Designing a nanobody against a DUF4442 protein

The target is a DUF4442 domain-containing protein from Mycobacteriales: MSFFGKAYEPFVPFGGSDPDFAKLREVANGLAPHTEHNDIRIIDLDAERAVAQIPDVTHLHNHVGTVHAAALYLGAEFCAAAAFVGTAAAHLERVEWMVVRDCRAVYTRPATGTITATAAVDLRAVRELAARGEPGRLDVDAKAVLRDPGGAVVGKVYFDYVCQIS

The starting nanobody, numbered sequentially: EVQLVESGGGLVQPGGSLRLSCVGSGRTLDDLSVGWYRQAPGQEPEFLARIYTDGGTRYADSVKGRFTISRDLAKSTVYLQMDYLKPEDTAVYYCNAFDRKDVEHAWGQGTQVTVSS

This is the structural model for those sequences.
Amino acid sequence: MSFFGKAYEPFVPFGGSDPDFAKLREVANGLAPHTEHNDIRIIDLDAERAVAQIPDVTHLHNHVGTVHAAALYLGAEFCAAAAFVGTAAAHLERVEWMVVRDCRAVYTRPATGTITATAAVDLRAVRELAARGEPGRLDVDAKAVLRDPGGAVVGKVYFDYVCQIS
Amino acid sequence: EVQLVESGGGLVQPGGSLRLSCVGSGRTLDDLSVGWYRQAPGQEPEFLARIYTDGGTRYADSVKGRFTISRDLAKSTVYLQMDYLKPEDTAVYYCNAFDRKDVEHAWGQGTQVTVSS
Repeated sequence: MSFFGKAYEPFVPFGGSDPDFAKLREVANGLAPHTEHNDIRIIDLDAERAVAQIPDVTHLHNHVGTVHAAALYLGAEFCAAAAFVGTAAAHLERVEWMVVRDCRAVYTRPATGTITATAAVDLRAVRELAARGEPGRLDVDAKAVLRDPGGAVVGKVYFDYVCQIS
Repeated sequence: EVQLVESGGGLVQPGGSLRLSCVGSGRTLDDLSVGWYRQAPGQEPEFLARIYTDGGTRYADSVKGRFTISRDLAKSTVYLQMDYLKPEDTAVYYCNAFDRKDVEHAWGQGTQVTVSS
């Protein structure tokens, strides 16, 4: 048995060939205590990408009053993981777990106002999942872009996930 | 960078039809998904339909069965066919292109659709 068990079971009822993206989003928003506690939410989800909001509130600030780089990372990673759920929605029953193996964050501007993360996964990983008949591991590449309310990019985060499939 | 220009809006009677066009320039639409959104005064923007790079489509429940998205990649154009229009469909309609590889968006300037007798 894997270390993480069947971490994707809550999504399975809403996946398949005609996914319920609204329900997949609801499940994602209810699973992780740290995103829920900090009011970091997936606000849109489809087969192509996810969108999350990171609020500009005091408990998410750094010492100079902008949104903390760690909060930006948390929102970006949450968003990228949700993007995988949306893109791989037809195959979620085969996903045992997925975790970040490596990542790189580039922060380009101070983050003020409600920050929006948009994330997508590389389709090659999902195509391999769809084609593979045997259990194993997949590398999943994902990218999130963080923008302020004016649309200016405040950061980008690149994720190298490892995904265990059954 | 892709630039998007919407056209085909105008005044139409209830029950009528319109076909909106979204023409892309600066870059081909081959690697871009394109969607339509609308915003009425005092309302939040509403997703309507999207066509993905593989040709798959998605529709909001509020327009499913009445609106059809399609594309002609040779003309770099995405269409929104709107049938059985209602006064509630009155809004500014926007197209949006999304580049999954770079996680980037582009928006058009919008075209007005008014449904009234």

All structures and binding changes here are predicted, not measured.

Problem: Is a mutant with valine in place of Arg100 and glutamate in place of Asp102 predicted to gain binding?

Solution: No, it loses binding, with no reliable pose. In the nanobody's CDR3 loop, Arg100 hydrogen-bonds to the target backbone at Ala47, Glu48 and Val121, which valine's side chain cannot do. Asp102 bonds through its backbone to target Lys143.

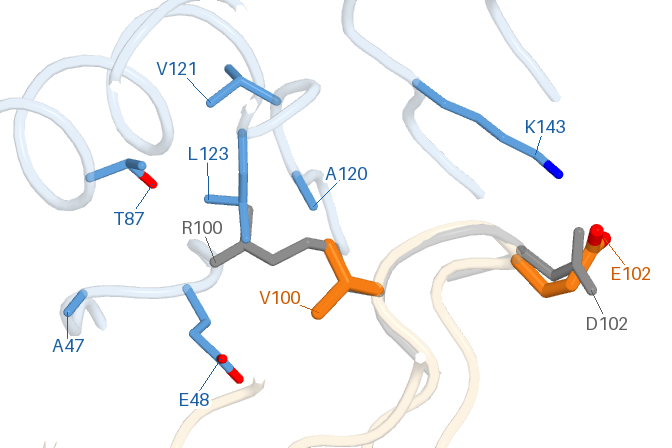
Valine 100 and glutamate 102 near target Glu48, Val121 and Lys143, with old side chains gray, new ones orange and target residues blue. Dashes in these pictures mark polar contacts in a single prediction; the text follows the consensus of the predictions, so the two can differ.

Problem: How do methionine in place of Arg58 and tyrosine in place of Asp102 affect predicted binding?

Solution: It weakens, and placement becomes uncertain. Neutral methionine cannot keep the salt bridge from CDR2's Arg58 to target Asp46, one possible cause.

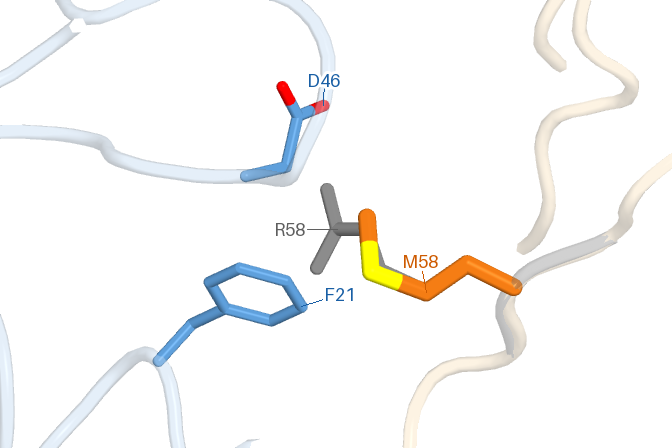
Methionine 58, overlaid on the earlier pose, with target Phe21 and Asp46.

Problem: Which should bind more strongly, the best design so far or a mutant with tryptophan in place of Ser33 and phenylalanine in place of Asp102?

Solution: The best design so far. The mutant has no dependable pose. CDR1's small Ser33 hydrogen-bonds to target Glu48, where tryptophan may be too bulky.

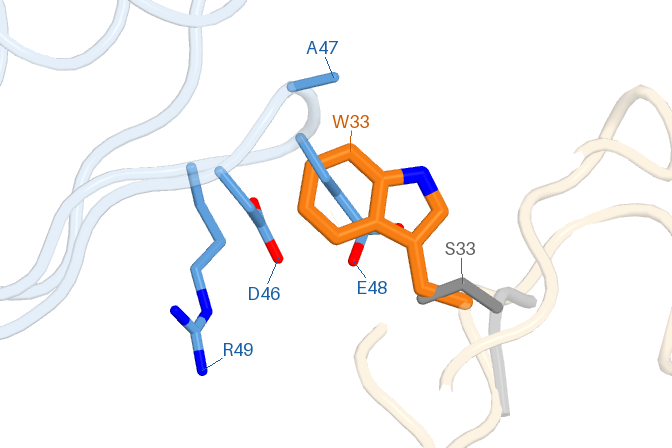
Tryptophan 33, overlaid on the earlier pose, with target Asp46 through Arg49.

Problem: Are leucines in place of Phe98 and Arg100, asparagine in place of Asp102 and isoleucine in place of Val103 a predicted gain or loss?

Solution: Seemingly a loss, without a settled pose. Phe98 rests against target Glu48, Arg49 and Thr118, and Val103 against Thr118, Lys143 and Val145. Reshaping both may spoil the fit, but four edits share the blame.

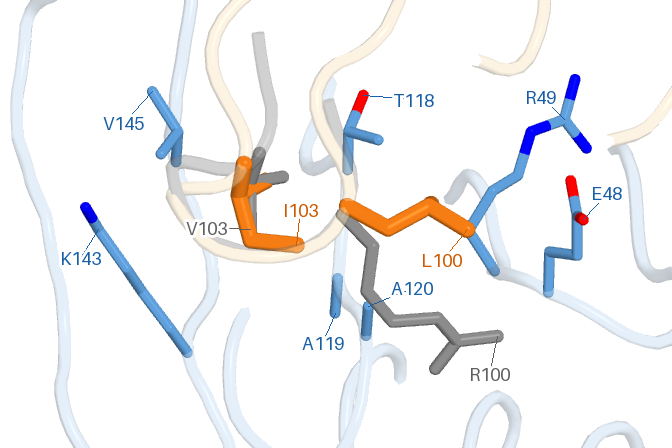
Isoleucine 103 and leucine 100 near target Glu48, Thr118 and Lys143.

Problem: Should tyrosine in place of Phe98 and histidine in place of Arg100 count as a predicted gain?

Solution: No, a loss, and the complex is uncertain. Tyrosine's hydroxyl may crowd the patch under Phe98, while histidine lacks arginine's reach toward the target backbone.

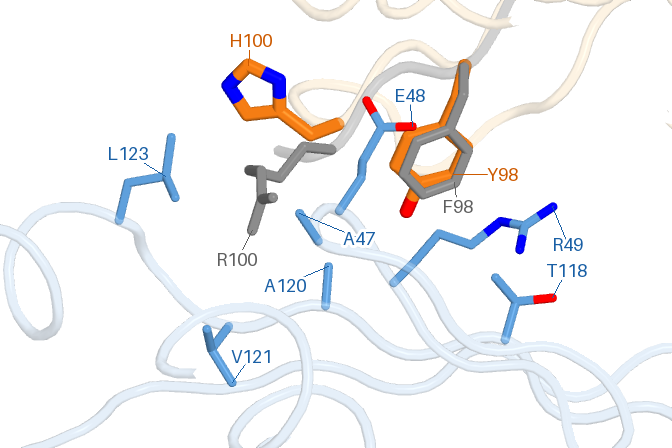
Histidine 100 and tyrosine 98, overlaid on the earlier pose, with target Glu48, Arg49 and Thr118.

Problem: What happens to predicted binding with asparagine in place of Asp30 and aspartate in place of Glu104?

Solution: It strengthens, making this the best design so far. Glu104 only grazes target Arg147, whereas the shorter aspartate forms a salt bridge with it. That probably explains the gain, since CDR1 position 30 makes no lasting contact either way.

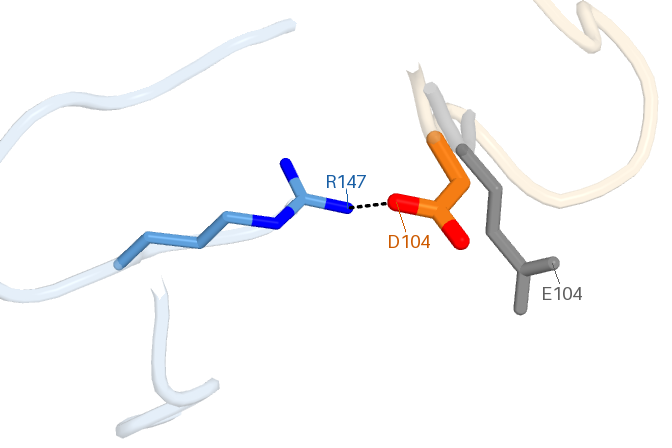
Aspartate 104 with target Arg147.

Problem: How does a mutant with threonine in place of Arg100 and leucine in place of Asp102 rank against the best design so far?

Solution: Its predicted binding is far weaker, with no trustworthy pose. Threonine is probably too short for Arg100's bonds to the backbone of target Glu48 and Val121. Asp102 only brushes the target here, so contacts say little about leucine.

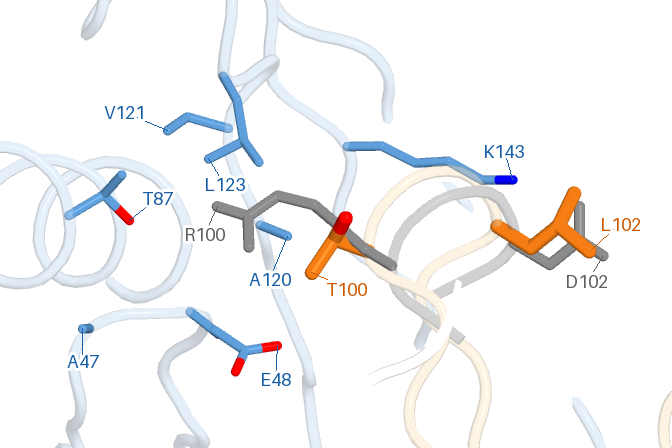
Threonine 100 and leucine 102 near target Glu48, Val121 and Lys143.

Problem: Would you expect a gain or loss from lysine in place of Gly56, valine in place of Arg100, arginine in place of Lys101 and aspartate in place of His105?

Solution: A large predicted gain, and all four edits carry forward. His105 only skims target Thr118 and Arg147, but aspartate hydrogen-bonds to the first and pairs with the charge of the second, plausibly driving the gain. In the nanobody framework, Tyr37 now bonds to target Asp44, and Glu44 pairs with target Arg25. Lys56 and Arg101 make no stable contact. Val100 merely grazes target Glu48, so Arg100's hydrogen bonds are evidently dispensable here.

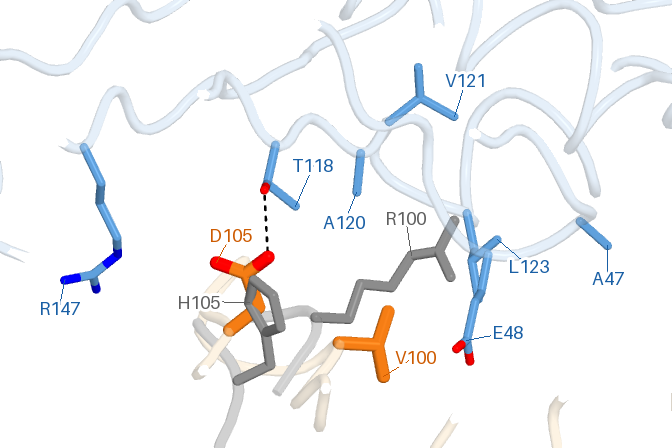
Valine 100 and aspartate 105 near target Glu48, Thr118 and Arg147.

Problem: Is a mutant with leucine in place of Val100 and glutamate in place of Asp102 expected to gain binding?

Solution: No, it loses heavily. Leucine reaches target Leu123, but position 102 loses its backbone bond to target Lys143, and the nanobody's Glu44 parts from target Arg25. The added packing apparently cannot compensate.

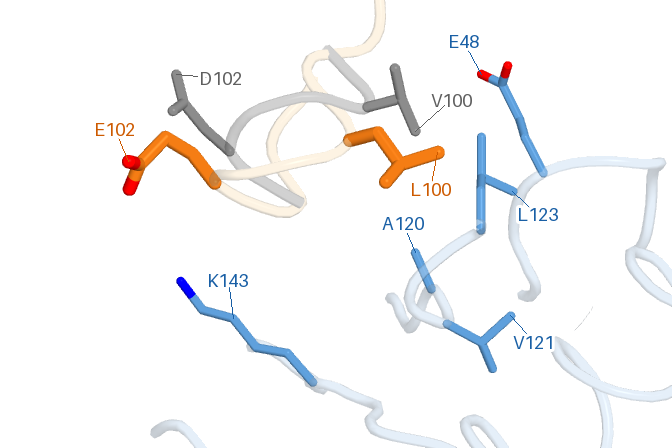
Leucine 100 and glutamate 102 near target Leu123 and Lys143.

Problem: How do glutamate in place of Arg58 and tryptophan in place of Phe98 affect computed binding?

Solution: It drops sharply, leaving no convincing pose. Arg58 now bridges target Asp44 and Asp46, which would likely repel glutamate. Tryptophan may also overfill Phe98's space.

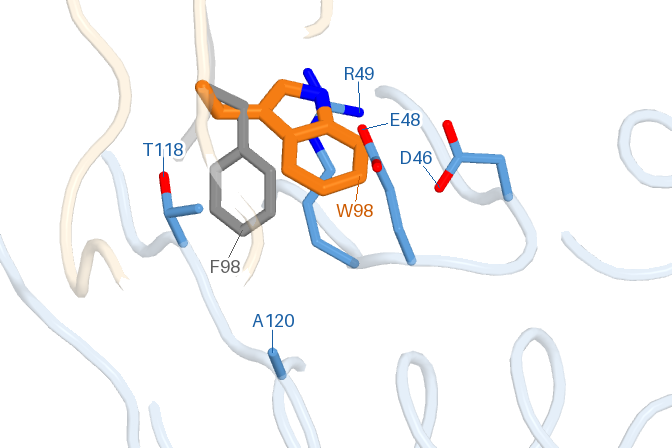
Tryptophan 98, overlaid on the earlier pose, with target Glu48, Arg49 and Thr118.

Problem: Which is predicted to bind better, the best design so far or a mutant with glutamates in place of Asp102 and Asp105?

Solution: The best design so far, by a wide margin. Glu102 keeps the backbone bond to target Lys143, but Glu105 loses the bond to target Thr118 and the salt bridge to Arg147. The nanobody's Glu44 also loses its salt bridges. Charge is unchanged, so length seems to matter.

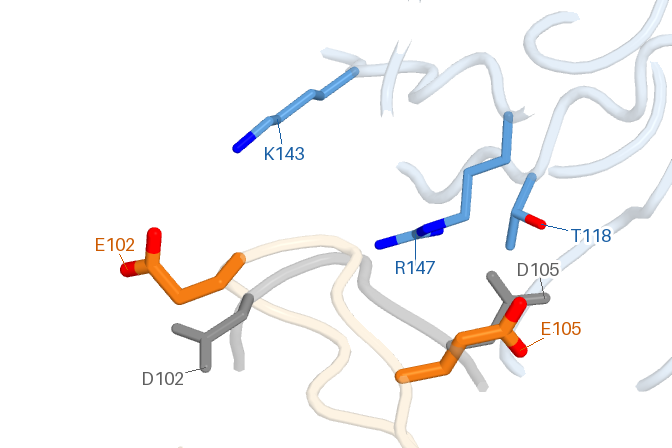
Glutamates 105 and 102 with target Thr118, Lys143 and Arg147.

Problem: Are lysine in place of Val103 and glutamate in place of Asp104 a predicted gain or loss?

Solution: Seemingly a gain, giving a new best design so far. Like valine, lysine lies against target Ala120 and Lys143, but its charged tip also pairs with Asp122. Position 104 trades target Arg147 for salt bridges to Lys143 and Lys156, while Asp105 still holds Arg147. Glutamate's return suggests that the preferred length at 104 depends on its neighbours.

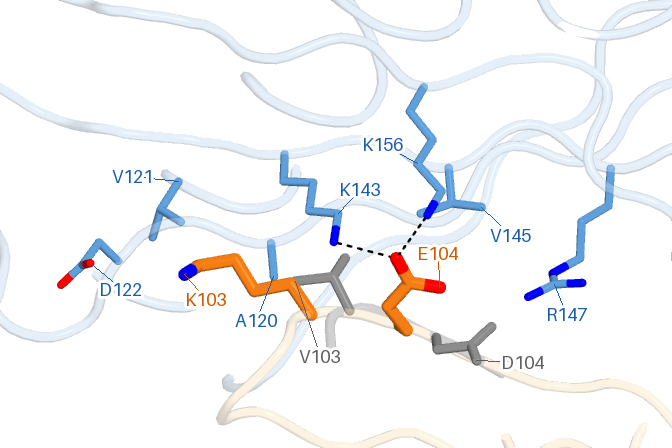
Lysine 103 and glutamate 104 with target Asp122, Lys143 and Lys156.

Problem: Should leucine in place of Arg50 and glutamine in place of Tyr52 be expected to improve binding?

Solution: No, they weaken it greatly, and no clear pose emerges. In CDR2, Arg50 lies against target Arg49 despite their like charges. Tyr52 hydrogen-bonds to target Asp46 and covers Asp46 and Glu48. Losing that ring and Arg50's packing may outweigh any relief from repulsion.

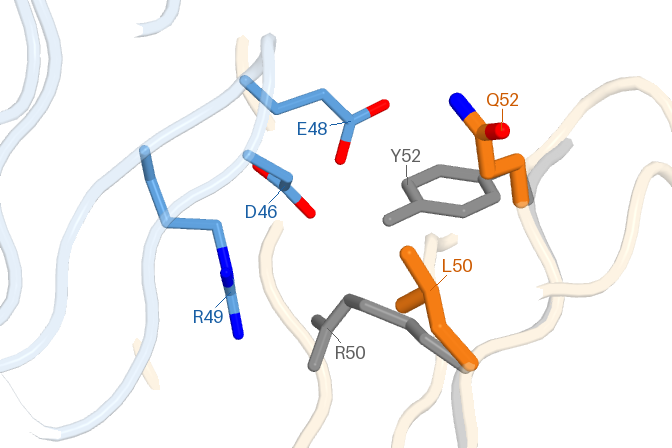
Glutamine 52 and leucine 50, overlaid on the earlier pose, with target Asp46, Glu48 and Arg49.

Problem: How does predicted binding respond to alanine in place of Arg50 and leucine in place of Lys103?

Solution: It falls steeply, with placement unresolved. Leucine cannot form a salt bridge with target Asp122, and alanine offers target Arg49 little to pack against. Either could contribute.

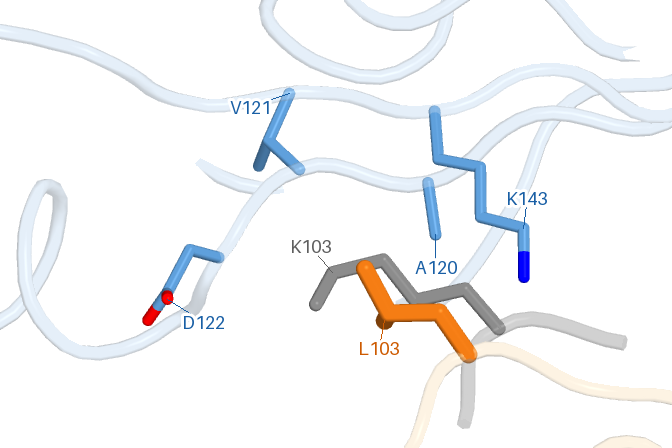
Leucine 103 with target Ala120, Val121, Asp122 and Lys143.

Problem: How does the best design so far compare with a mutant carrying glycine in place of Lys56, arginine in place of Val100, valine in place of Lys103 and histidine in place of Asp105?

Solution: The mutant's modelled binding is much weaker. Arg100 regains its bonds to the target backbone, but the pose shifts. Positions 103 and 105 lose their salt bridges to target Asp122 and Arg147, and the nanobody's Tyr37 loses its hydrogen bonds. Those contacts appear to matter more than Arg100's.

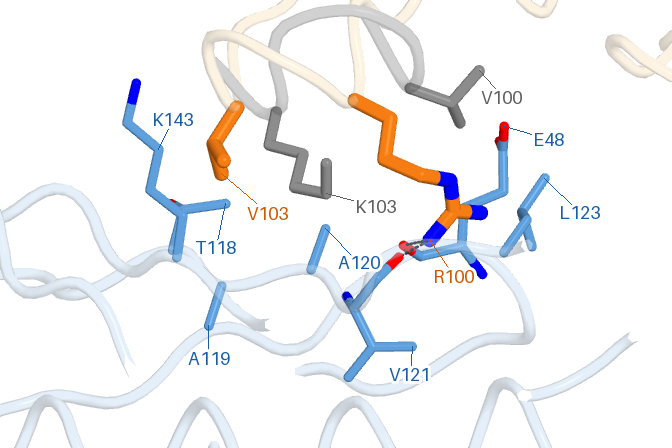
Valine 103 and arginine 100 near target Glu48, Val121 and Lys143.

Problem: Do you expect a gain or loss from tyrosine in place of Val100 and isoleucine in place of Asp105?

Solution: A large predicted loss, with no credible pose. Isoleucine's side chain can neither hydrogen-bond to target Thr118 nor pair with Arg147, and tyrosine may crowd target Glu48 where valine fits.

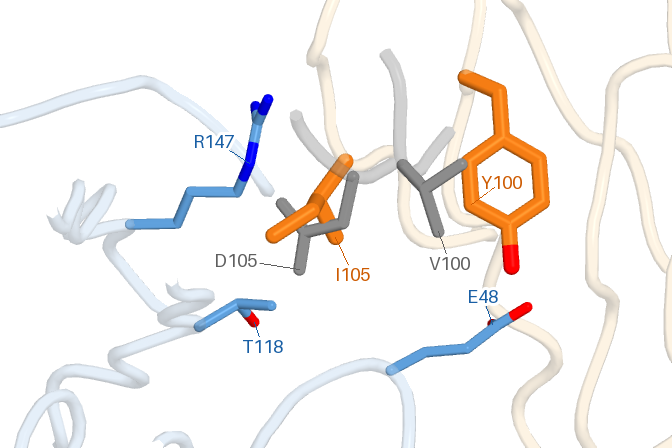
Isoleucine 105 and tyrosine 100, overlaid on the earlier pose, with target Glu48, Thr118 and Arg147.

The best design overall is the mutant that introduces Lys103 and restores Glu104. It also carries Asn30, Lys56, Val100, Arg101 and Asp105, and is predicted to bind far better than the start, in a confident pose.

Its sequence: EVQLVESGGGLVQPGGSLRLSCVGSGRTLNDLSVGWYRQAPGQEPEFLARIYTDGKTRYADSVKGRFTISRDLAKSTVYLQMDYLKPEDTAVYYCNAFDVRDKEDAWGQGTQVTVSS

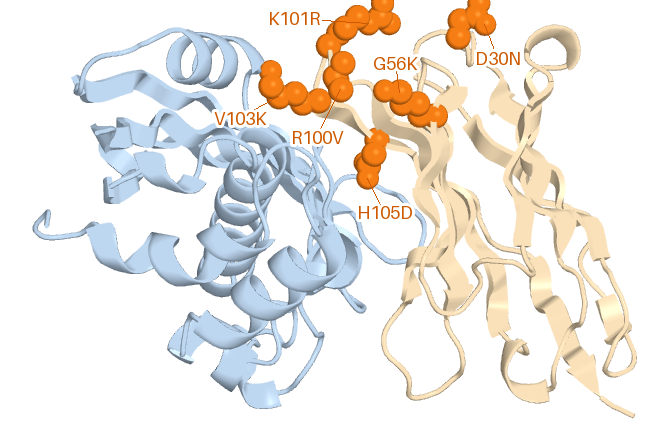
The final complex, target pale blue and nanobody pale orange, with side chains that differ from the start as orange spheres.

The predictions favor matching charges along CDR3: lysine at 103 for target Asp122, glutamate at 104 for Lys143 and Lys156, and a short aspartate at 105 for Thr118 and Arg147. They favor keeping the nanobody's Ser33, Tyr37, Tyr52 and Arg58 as polar partners for target Asp44, Asp46 and Glu48, with Phe98 and a compact Val100 packed alongside.

They disfavor an acid at 58, extra bulk at 33 or 98, and a longer or uncharged side chain at 105. Every mutant replacing Arg50 or Asp102 also fares worse, although the contacts do not fully explain why. Since edits always come in groups, each single-position preference remains an inference.